# Fitting a nanobody to a bacterial UPF0235 protein

How can one binder satisfy a surface that mixes oily side chains, charges and exposed backbone? Hydrocarbon favors burial, while charged and polar groups need partners to replace lost water. That is the problem posed by this site on the bacterial UPF0235 protein EDM80_04685.

Target: MSRLEIKPTRDGLSLRLRVLPKGSHDRVSGPYGGALKVSVRAAPERGKATEAVVKLLAEVLGVPRKDVEVVSGLTSQDKVVVIRGRHGSAADLERVLLAECGEPVGSPWSGTLRCRG

Starting nanobody: EVQLVESGGGLVRAGGSLRLSCAASLRTSSFIINRMGWFRQDPGKEREFVAAIYWLGGSTSYPDSVKGRFTISKDNARNAVYLQMNNLKPEDTAVYYCAVKVVDREDDRAYYYWGQGTQVTVSS

Predicted structure:
């Protein structure tokens, strides 16, 4: 059973996020009611937290930042993003995102923070 | 389980080039490759990140010490990565290790595998 609600769109795959601003680290925190919970250090100001979220997702997925677009919730903790392209990869996308939560401390793939729960 | 087979190391003069290859054999059908890359290590030091490529998104990453000189690429059909190393310097001398992060489709856990290493020696 899928733990993340990832839906195809014309432009790519959409993903719901629950964003926690002013965290200790930029990181993926795990599933949250079909959404992906993420934490960012940036303040909740619309531009700063949104930029941090785009940067984090691009880094985790290994896609250019231009391929990550916030399409809903610019001023909300609950956002919708589209990952452009990748239409046939929804299951792989979910696996990659959730595996970031299980990343061992001190992973040689630096830049990925351990998910704490 | 995953087996990594590295090749392409050797001795080259400063300013020269080498191309490393690494192929992954995924013996467990539920694994998907998340990312592959290269690390290097001198005796007595910690392993240093050299290059990575993401399988899903295709983006690459390099530290400043090799950026502009090294290029990682992949071949999805062969589950292989290549490291083109240009303008080599004596400080690039090291054992180079291929590494892969896989994710198990069945439980969303990540697993990490390392190759045996291949020596690169750059003479002045």
């Amino acid at each position: 059973m899928s733990r993340l609600e990832i839906k195809p769109t014309r432009d790519g795959l959409s993903l719901r996020l629950r964003v926690l601003p002013k965290g200790s680290h930029d990181r993926v925190s795990g599933p949250y009611g079909g959404a992906l919970k993420v934490s960012v250090r940036a303040a909740p100001e619309r531009g700063k937290a949104t930029e941090a979220v785009v940067k984090l997702l691009a880094e985790v997925l290994g896609v250019p930042r231009k391929d990550v677009e916030v399409v809903s919730g610019l001023t909300s903790q609950d956002k919708v993003v589209v990952i452009r392209g990748r239409h046939g990869s929804a299951a792989d996308l979910e696996r990659v995102l959730l595996a970031e939560c299980g990343e061992p401390v001190g992973s040689p793939w630096s830049g990925t923070l351990r998910c704490r729960g | 389980e995953v087996q990594l087979v590295e090749s392409g190391g050797g001795l080259v003069r400063a300013g020269g080039s080498l191309r490393l290859s690494c192929a992954a054999s995924l013996r467990t059908s539920s694994f998907i490759i998340n990312r592959m890359g290269w690390f290097r290590q001198d005796p007595g030091k910690e392993r240093e990140f050299v290059a990575a490529i993401y399988w899903l998104g295709g983006s690459t990453s390099y530290p400043d010490s090799v950026k502009g000189r090294f290029t990682i690429s992949k071949d999805n059909a062969r589950n292989a990565v290549y490291l083109q190393m240009n303008n080599l310097k004596p400080e690039d001398t090291a054992v180079y290790y291929c590494a892969v992060k896989v994710v198990d489709r069945e439980d969303d856990r990540a697993y990490y595998y390392w190759g045996q290493g291949t020596q690169v020696t750059v003479s002045s």

Every structure and verdict on binding here comes from computation, not experiment. Numbering runs sequentially along each chain, without an antibody scheme. Each design mutates the incumbent, the best binder so far, and is compared with it.

## Design 1

Problem: What do p.Ser59Pro and p.Val103Thr do? Binder Ser59 hydrogen-bonds to the backbone of target Gly62 and Val63; binder Val103 rests against target Arg95 and Ala99.

Solution: They are expected to hurt badly, and no reliable binding geometry emerges. Proline lacks a backbone NH and threonine adds polarity to a nonpolar contact, so either could be responsible.

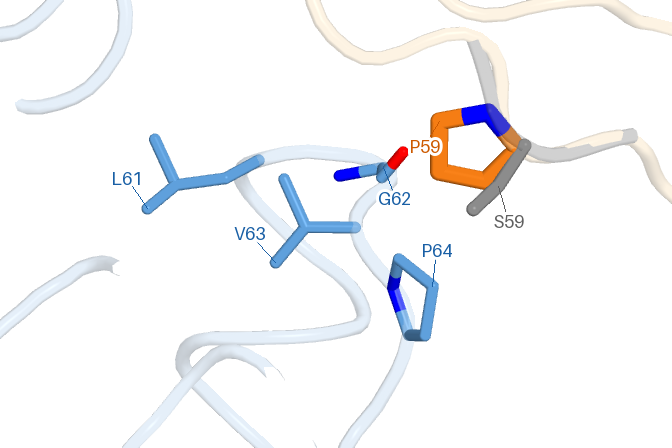
p.Ser59Pro overlaid on the earlier pose near target Gly62 and Val63, with the old side chain gray, the new orange and target residues blue. Here and below, any dashes link polar atoms that lie close in one sampled model; the discussion ignores those that don't recur across predictions.

## Design 2

Problem: How do p.Tyr54Leu, p.Ser59Leu and p.Tyr112Arg fare? The original residues hydrogen-bond to target Glu59, Gly62 and Glu103, respectively.

Solution: This combination is expected to hurt. Its placement is uncertain, but neither leucine side chain can hydrogen-bond, which may matter.

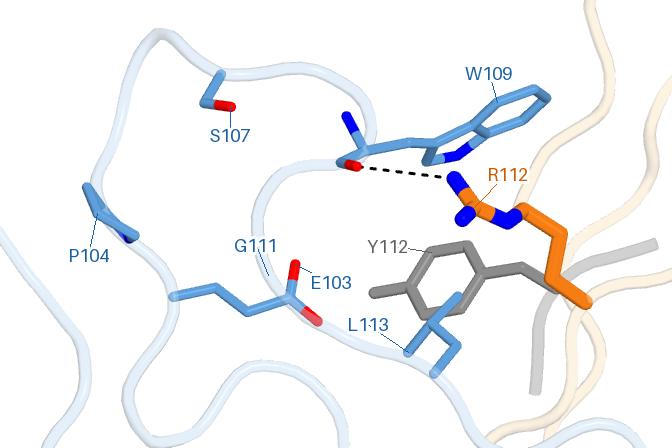
p.Tyr112Arg near target Glu103 and Trp109.

## Design 3

Problem: What follows from p.Lys101Trp and p.Val103Gln? Binder Lys101 forms salt bridges with target Glu100 and Glu103; Val103 touches target Arg95 and Ala99.

Solution: They are expected to hurt severely. The complex cannot be modelled dependably; removing a positive charge beside the glutamates is one plausible cause.

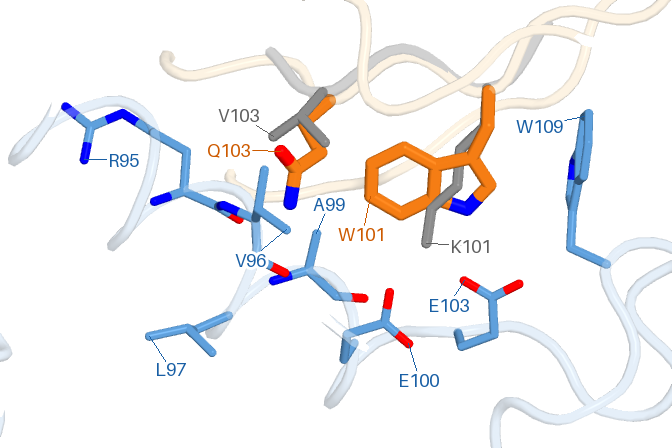
p.Lys101Trp and p.Val103Gln overlaid on the earlier pose near target Ala99, Glu100 and Glu103.

## Design 4

Problem: What about p.Gly57Ser, p.Arg105His and p.Asp108Ile? Through their backbones, binder Gly57 bonds to target Leu61 and Arg86, and Arg105 to target Arg95. Binder Asp108 pairs with target Arg3 and Arg95.

Solution: The trio is expected to hurt greatly, leaving no trustworthy pose. Replacing glycine may strain CDR2, although the other mutations could contribute.

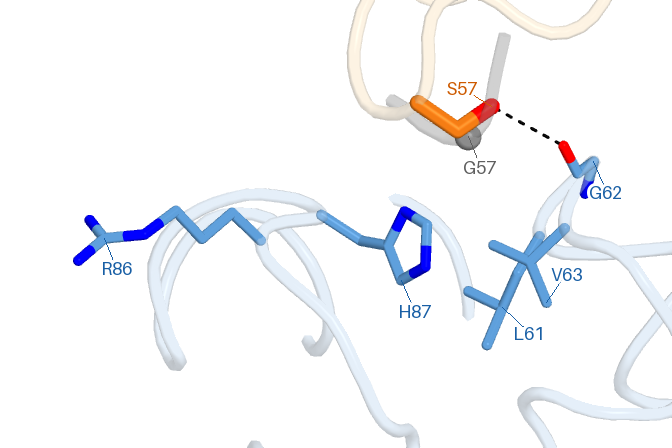
p.Gly57Ser near target Leu61 and Arg86.

## Design 5

Problem: How do p.Ala52Tyr and p.Lys101Arg fare? Both original residues touch target Trp109, and Lys101 also pairs with target Glu100 and Glu103.

Solution: They are expected to help, and both enter the incumbent. Tyr52 reaches target Pro108 as well as Trp109. Arg101 keeps the salt bridges and adds a hydrogen bond to target Ala99's backbone. Broader coverage and arginine's extra donors may both contribute.

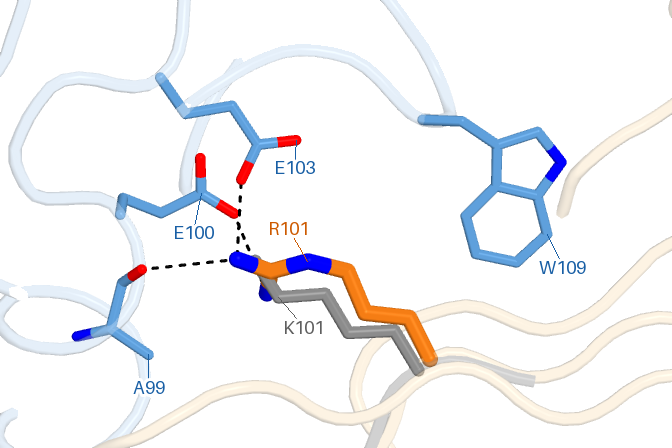
p.Lys101Arg near target Ala99, Glu100 and Glu103.

## Design 6

Problem: What do p.Leu56Tyr, p.Val103Ile and p.Asp108Ser do? Binder Leu56 touches target Leu61 and Leu93, Val103 touches target Arg95 and Ala99, and Asp108 pairs with target Arg3 and Arg95.

Solution: Together they are expected to help, and all are kept. Tyr56 extends to target Val63, His87, Gly88, Asp92 and Val96; Ile103 also gains Val96. Ser108 retains only a contact with target Leu98. Added burial probably outweighs the lost salt bridges and binder Arg105's new closeness to like-charged target Arg95.

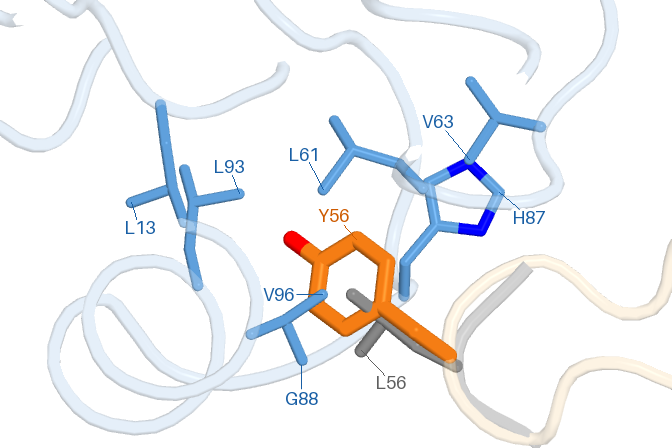
p.Leu56Tyr among target Leu61, Val63, Leu93 and Val96.

## Design 7

Problem: What follows from p.Tyr52Glu, p.Arg101Tyr and p.Tyr112Gln? Both binder tyrosines touch target Trp109, while Arg101 pairs with target Glu100 and Glu103.

Solution: This design is expected to hurt considerably. The binder shifts, Glu52 and Gln112 hydrogen-bond to target Trp109, and Tyr101 lies against it. These contacts apparently cannot offset exchanging positive charge for negative near an acidic patch.

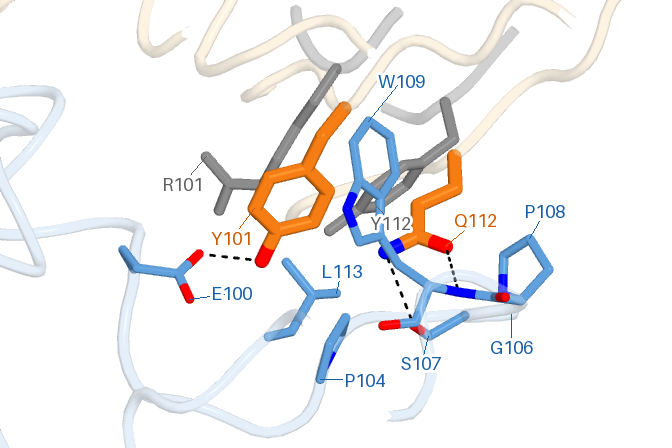
p.Tyr112Gln and p.Arg101Tyr near target Glu100 and Trp109.

## Design 8

Problem: How do p.Arg35Met and p.Tyr52Met fare? Binder Arg35 forms a salt bridge with target Glu100; Tyr52 leans on target Trp109.

Solution: The pair is expected to hurt badly. Both methionines touch target Trp109, but the salt bridge disappears, suggesting that nonpolar contact is a poor replacement here.

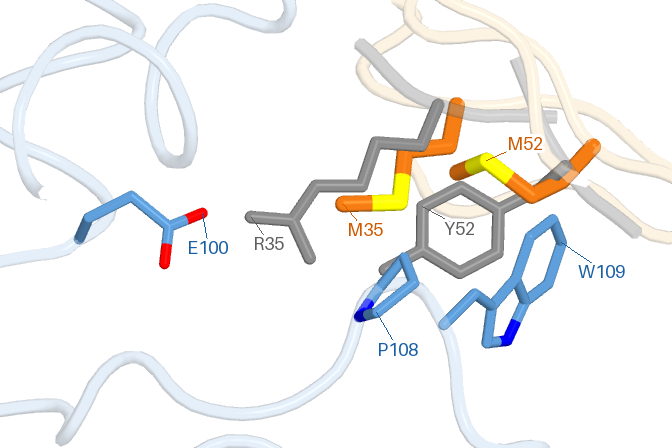
p.Arg35Met and p.Tyr52Met near target Glu100 and Trp109.

## Design 9

Problem: What about p.Tyr56Leu, p.Arg101Asn and p.Ile103Trp? Binder Tyr56 covers the patch around target Leu93, Arg101 pairs with the target glutamates, and Ile103 touches target Val96.

Solution: They are expected to hurt severely, with no dependable docking arrangement. Reduced coverage, lost charge and tryptophan's bulk are all possible causes.

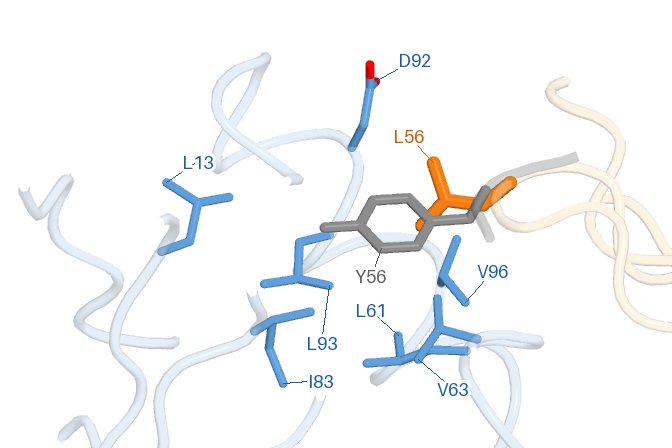
p.Tyr56Leu near target Leu61, Leu93 and Val96.

## Design 10

Problem: What do p.Tyr56Ile and p.Gly57Met do? Binder Tyr56 spans target Leu61 to Val96 across the site; Gly57 bonds backbone to backbone with target Leu61.

Solution: These mutations are expected to hurt. Ile56 touches only target Asp92, and Met57 meets target Val63. The binder moves and its Gly58 and Ser59 lose their backbone bonds to target Gly62, suggesting a dislodged loop.

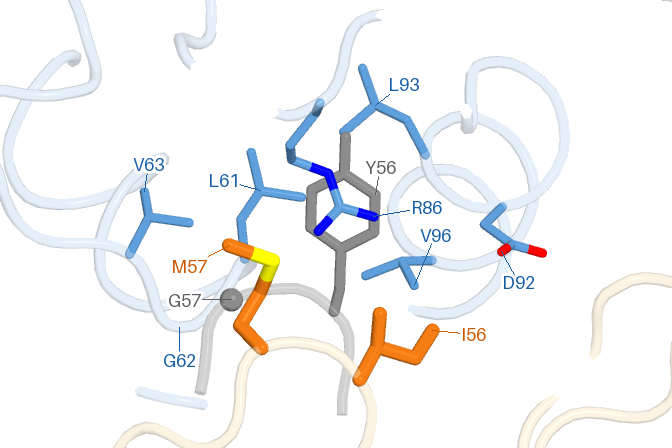
p.Tyr56Ile and p.Gly57Met near target Gly62, Val63 and Asp92.

## Design 11

Problem: How do p.Gly58Val, p.Tyr111Leu and p.Tyr112Leu fare? Binder Gly58 bonds to target Gly62, Tyr111 has no steady partner, and Tyr112 engages target Glu103, Trp109 and Leu113.

Solution: The set is expected to hurt. Val58 keeps its bond and reaches target Pro64, Leu111 grazes target Thr112, and Leu112 retains only Trp109. With binder Arg35 and Arg101 also gaining hydrogen bonds, the contacts do not clearly explain this.

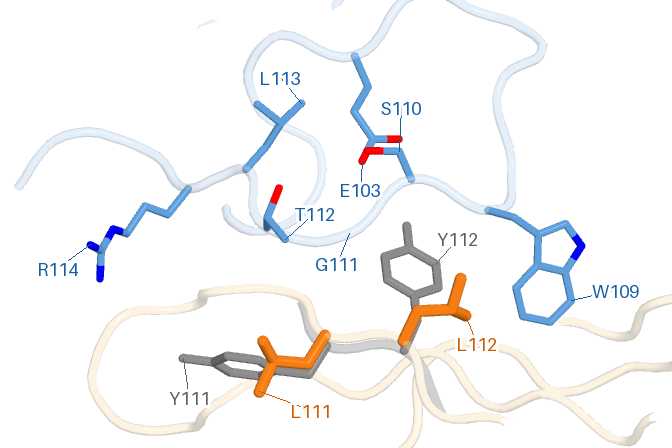
p.Tyr112Leu and p.Tyr111Leu near target Glu103, Trp109 and Thr112.

## Design 12

Problem: What follows from p.Tyr52Trp and p.Arg101His? Binder Tyr52 touches target Trp109; Arg101 engages target Ala99, Glu100 and Glu103.

Solution: They are expected to hurt greatly. Trp52 merely brushes target Trp109, and His101 scarcely reaches target Glu100. Shorter and mostly neutral, histidine probably suits this acidic patch poorly.

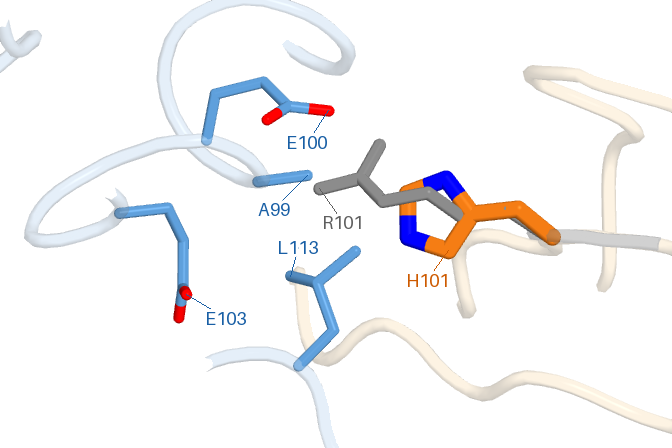
p.Arg101His near target Glu100 and Glu103.

## Design 13

Problem: What about p.Tyr56Phe and p.Arg105Asn? Binder Tyr56's contacts include target His87, Gly88 and Val96; Arg105 sits against target Arg95.

Solution: This pair is expected to hurt. Asn105 removes the charge repulsion and bonds to target Arg95 through its backbone. Phe56 gains target Arg86 but loses His87, Gly88 and Val96, hinting that tyrosine's hydroxyl helps seat the ring.

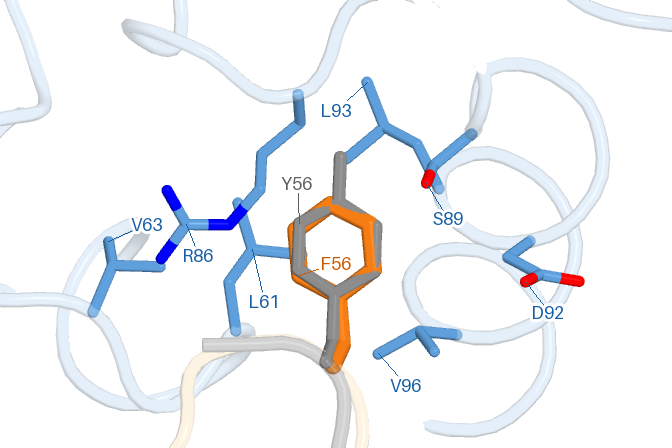
p.Tyr56Phe near target Arg86, Leu93 and Val96.

## Design 14

Problem: What do p.Asn34Ile and p.Tyr56Leu do? Binder Asn34 skims target Val96 and Glu100; Tyr56 covers the patch around target Leu93.

Solution: They are expected to hurt badly. Ile34 grazes target Glu100, and Leu56 only brushes target Leu61, Arg86 and Leu93, probably leaving that patch underfilled.

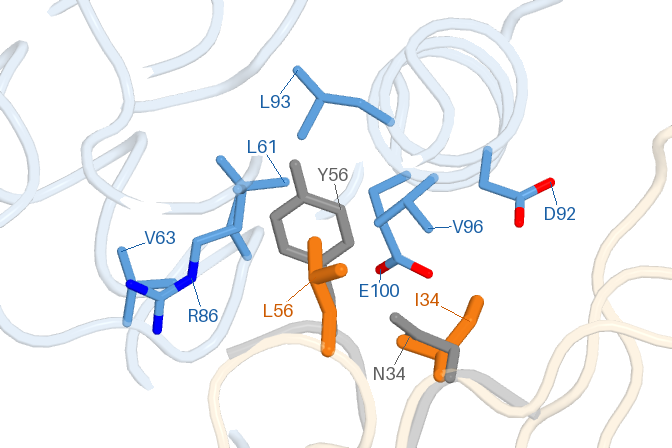
p.Tyr56Leu and p.Asn34Ile near target Leu61, Leu93 and Glu100.

## Design 15

Problem: How do p.Tyr54Gln and p.Ala110Pro fare? Binder Tyr54 bonds to target Glu59's backbone; Ala110 lightly touches target Ala99 and Glu103.

Solution: Both join the incumbent, since together they are expected to help. Gln54 bonds to target Val60's backbone instead, and Pro110 settles against target Ala99. Glutamine may fit the helix end better, and proline may stiffen CDR3.

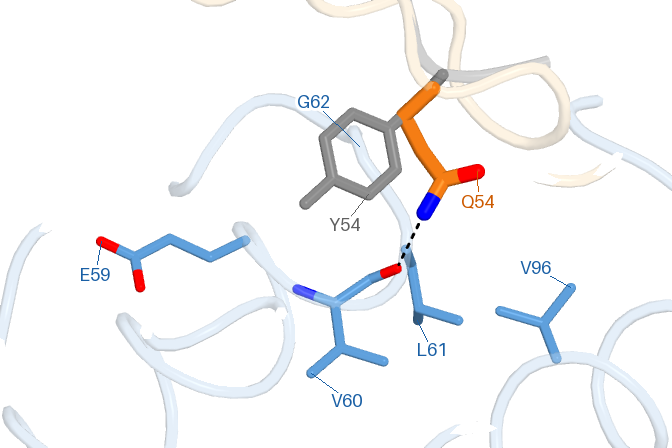
p.Tyr54Gln near target Glu59, Val60 and Leu61.

## Design 16

Problem: What follows from p.Arg101Lys and p.Tyr112Met? Both original residues engage target Glu103 and Trp109; Arg101 also bonds to target Ala99 and Glu100.

Solution: Little change is expected, so the incumbent stays. Both replacements keep only target Trp109, which binder Phe49 now also touches. Retained charge and packing may compensate, suggesting that these particular polar bonds are dispensable.

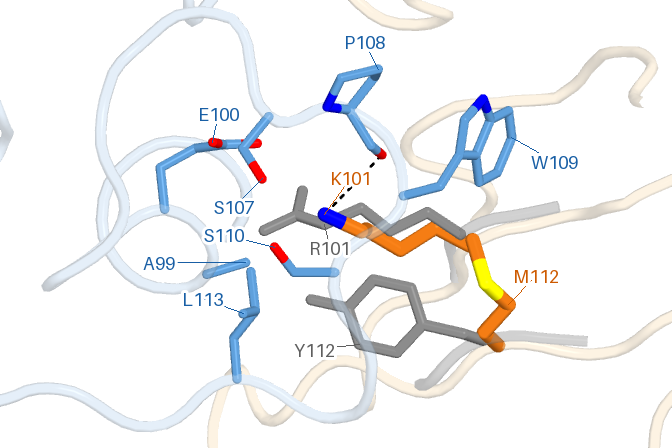
p.Arg101Lys and p.Tyr112Met near target Glu100 and Trp109.

## Design 17

Problem: What about p.Gly58Ala and p.Ala99Tyr? Binder Gly58 bonds to target Gly62's backbone; binder Ala99 touches target Trp109.

Solution: They are expected to hurt severely. Both contacts persist, but binder Arg35 and Arg101 lose target Trp109, as though Tyr99 crowds them out.

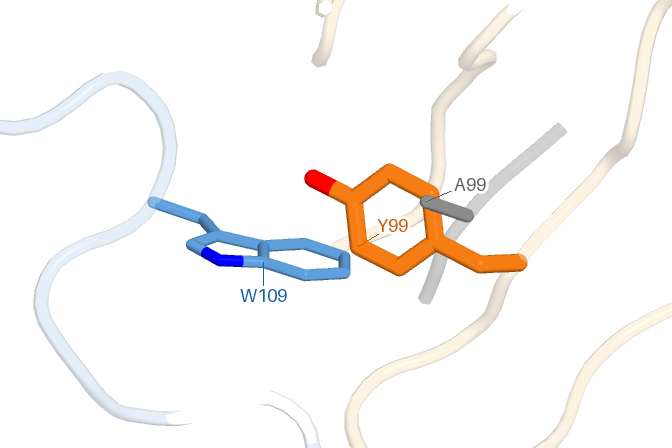
p.Ala99Tyr beside target Trp109.

## What this target wants

The best binder is design 15, which also carries the mutations of designs 5 and 6. It is predicted to bind far better than the start, with a confidently modelled interface.

Final nanobody: EVQLVESGGGLVRAGGSLRLSCAASLRTSSFIINRMGWFRQDPGKEREFVAYIQWYGGSTSYPDSVKGRFTISKDNARNAVYLQMNNLKPEDTAVYYCAVRVIDREDSRPYYYWGQGTQVTVSS

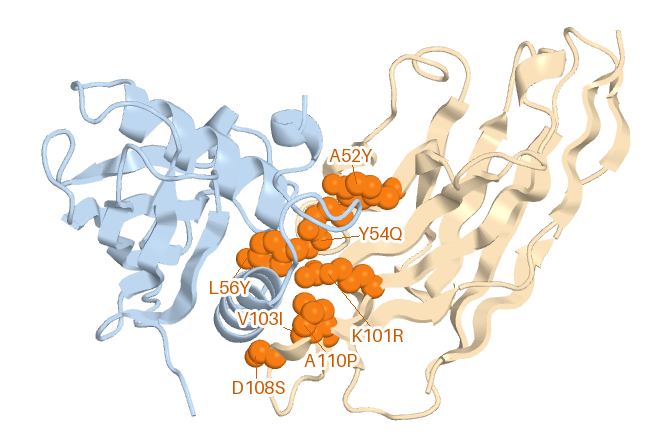
The final complex, with target pale blue, binder pale orange and side chains differing from the start as orange spheres.

Mutations always came in groups, so individual preferences are inferences. In CDR2, the predictions favor Tyr56 over the patch around target Leu61, Leu93 and Val96, with Gln54 and Gly57–Gly58–Ser59 bonding to the target backbone from Val60 to Gly62.

Beside target Glu100 and Glu103, they favor long, positive side chains: binder Arg35, and arginine or lysine at 101. Around target Trp109, they favor binder Phe39, Tyr52, a small Ala99, and tyrosine or perhaps methionine at 112. Binder Ile103 and Pro110 supply compact nonpolar contacts with the helix bearing target Ala99.

The predictions discourage removing the charge at binder 35 or 101, shrinking Tyr56, replacing residues 57–59, or adding bulk at 99.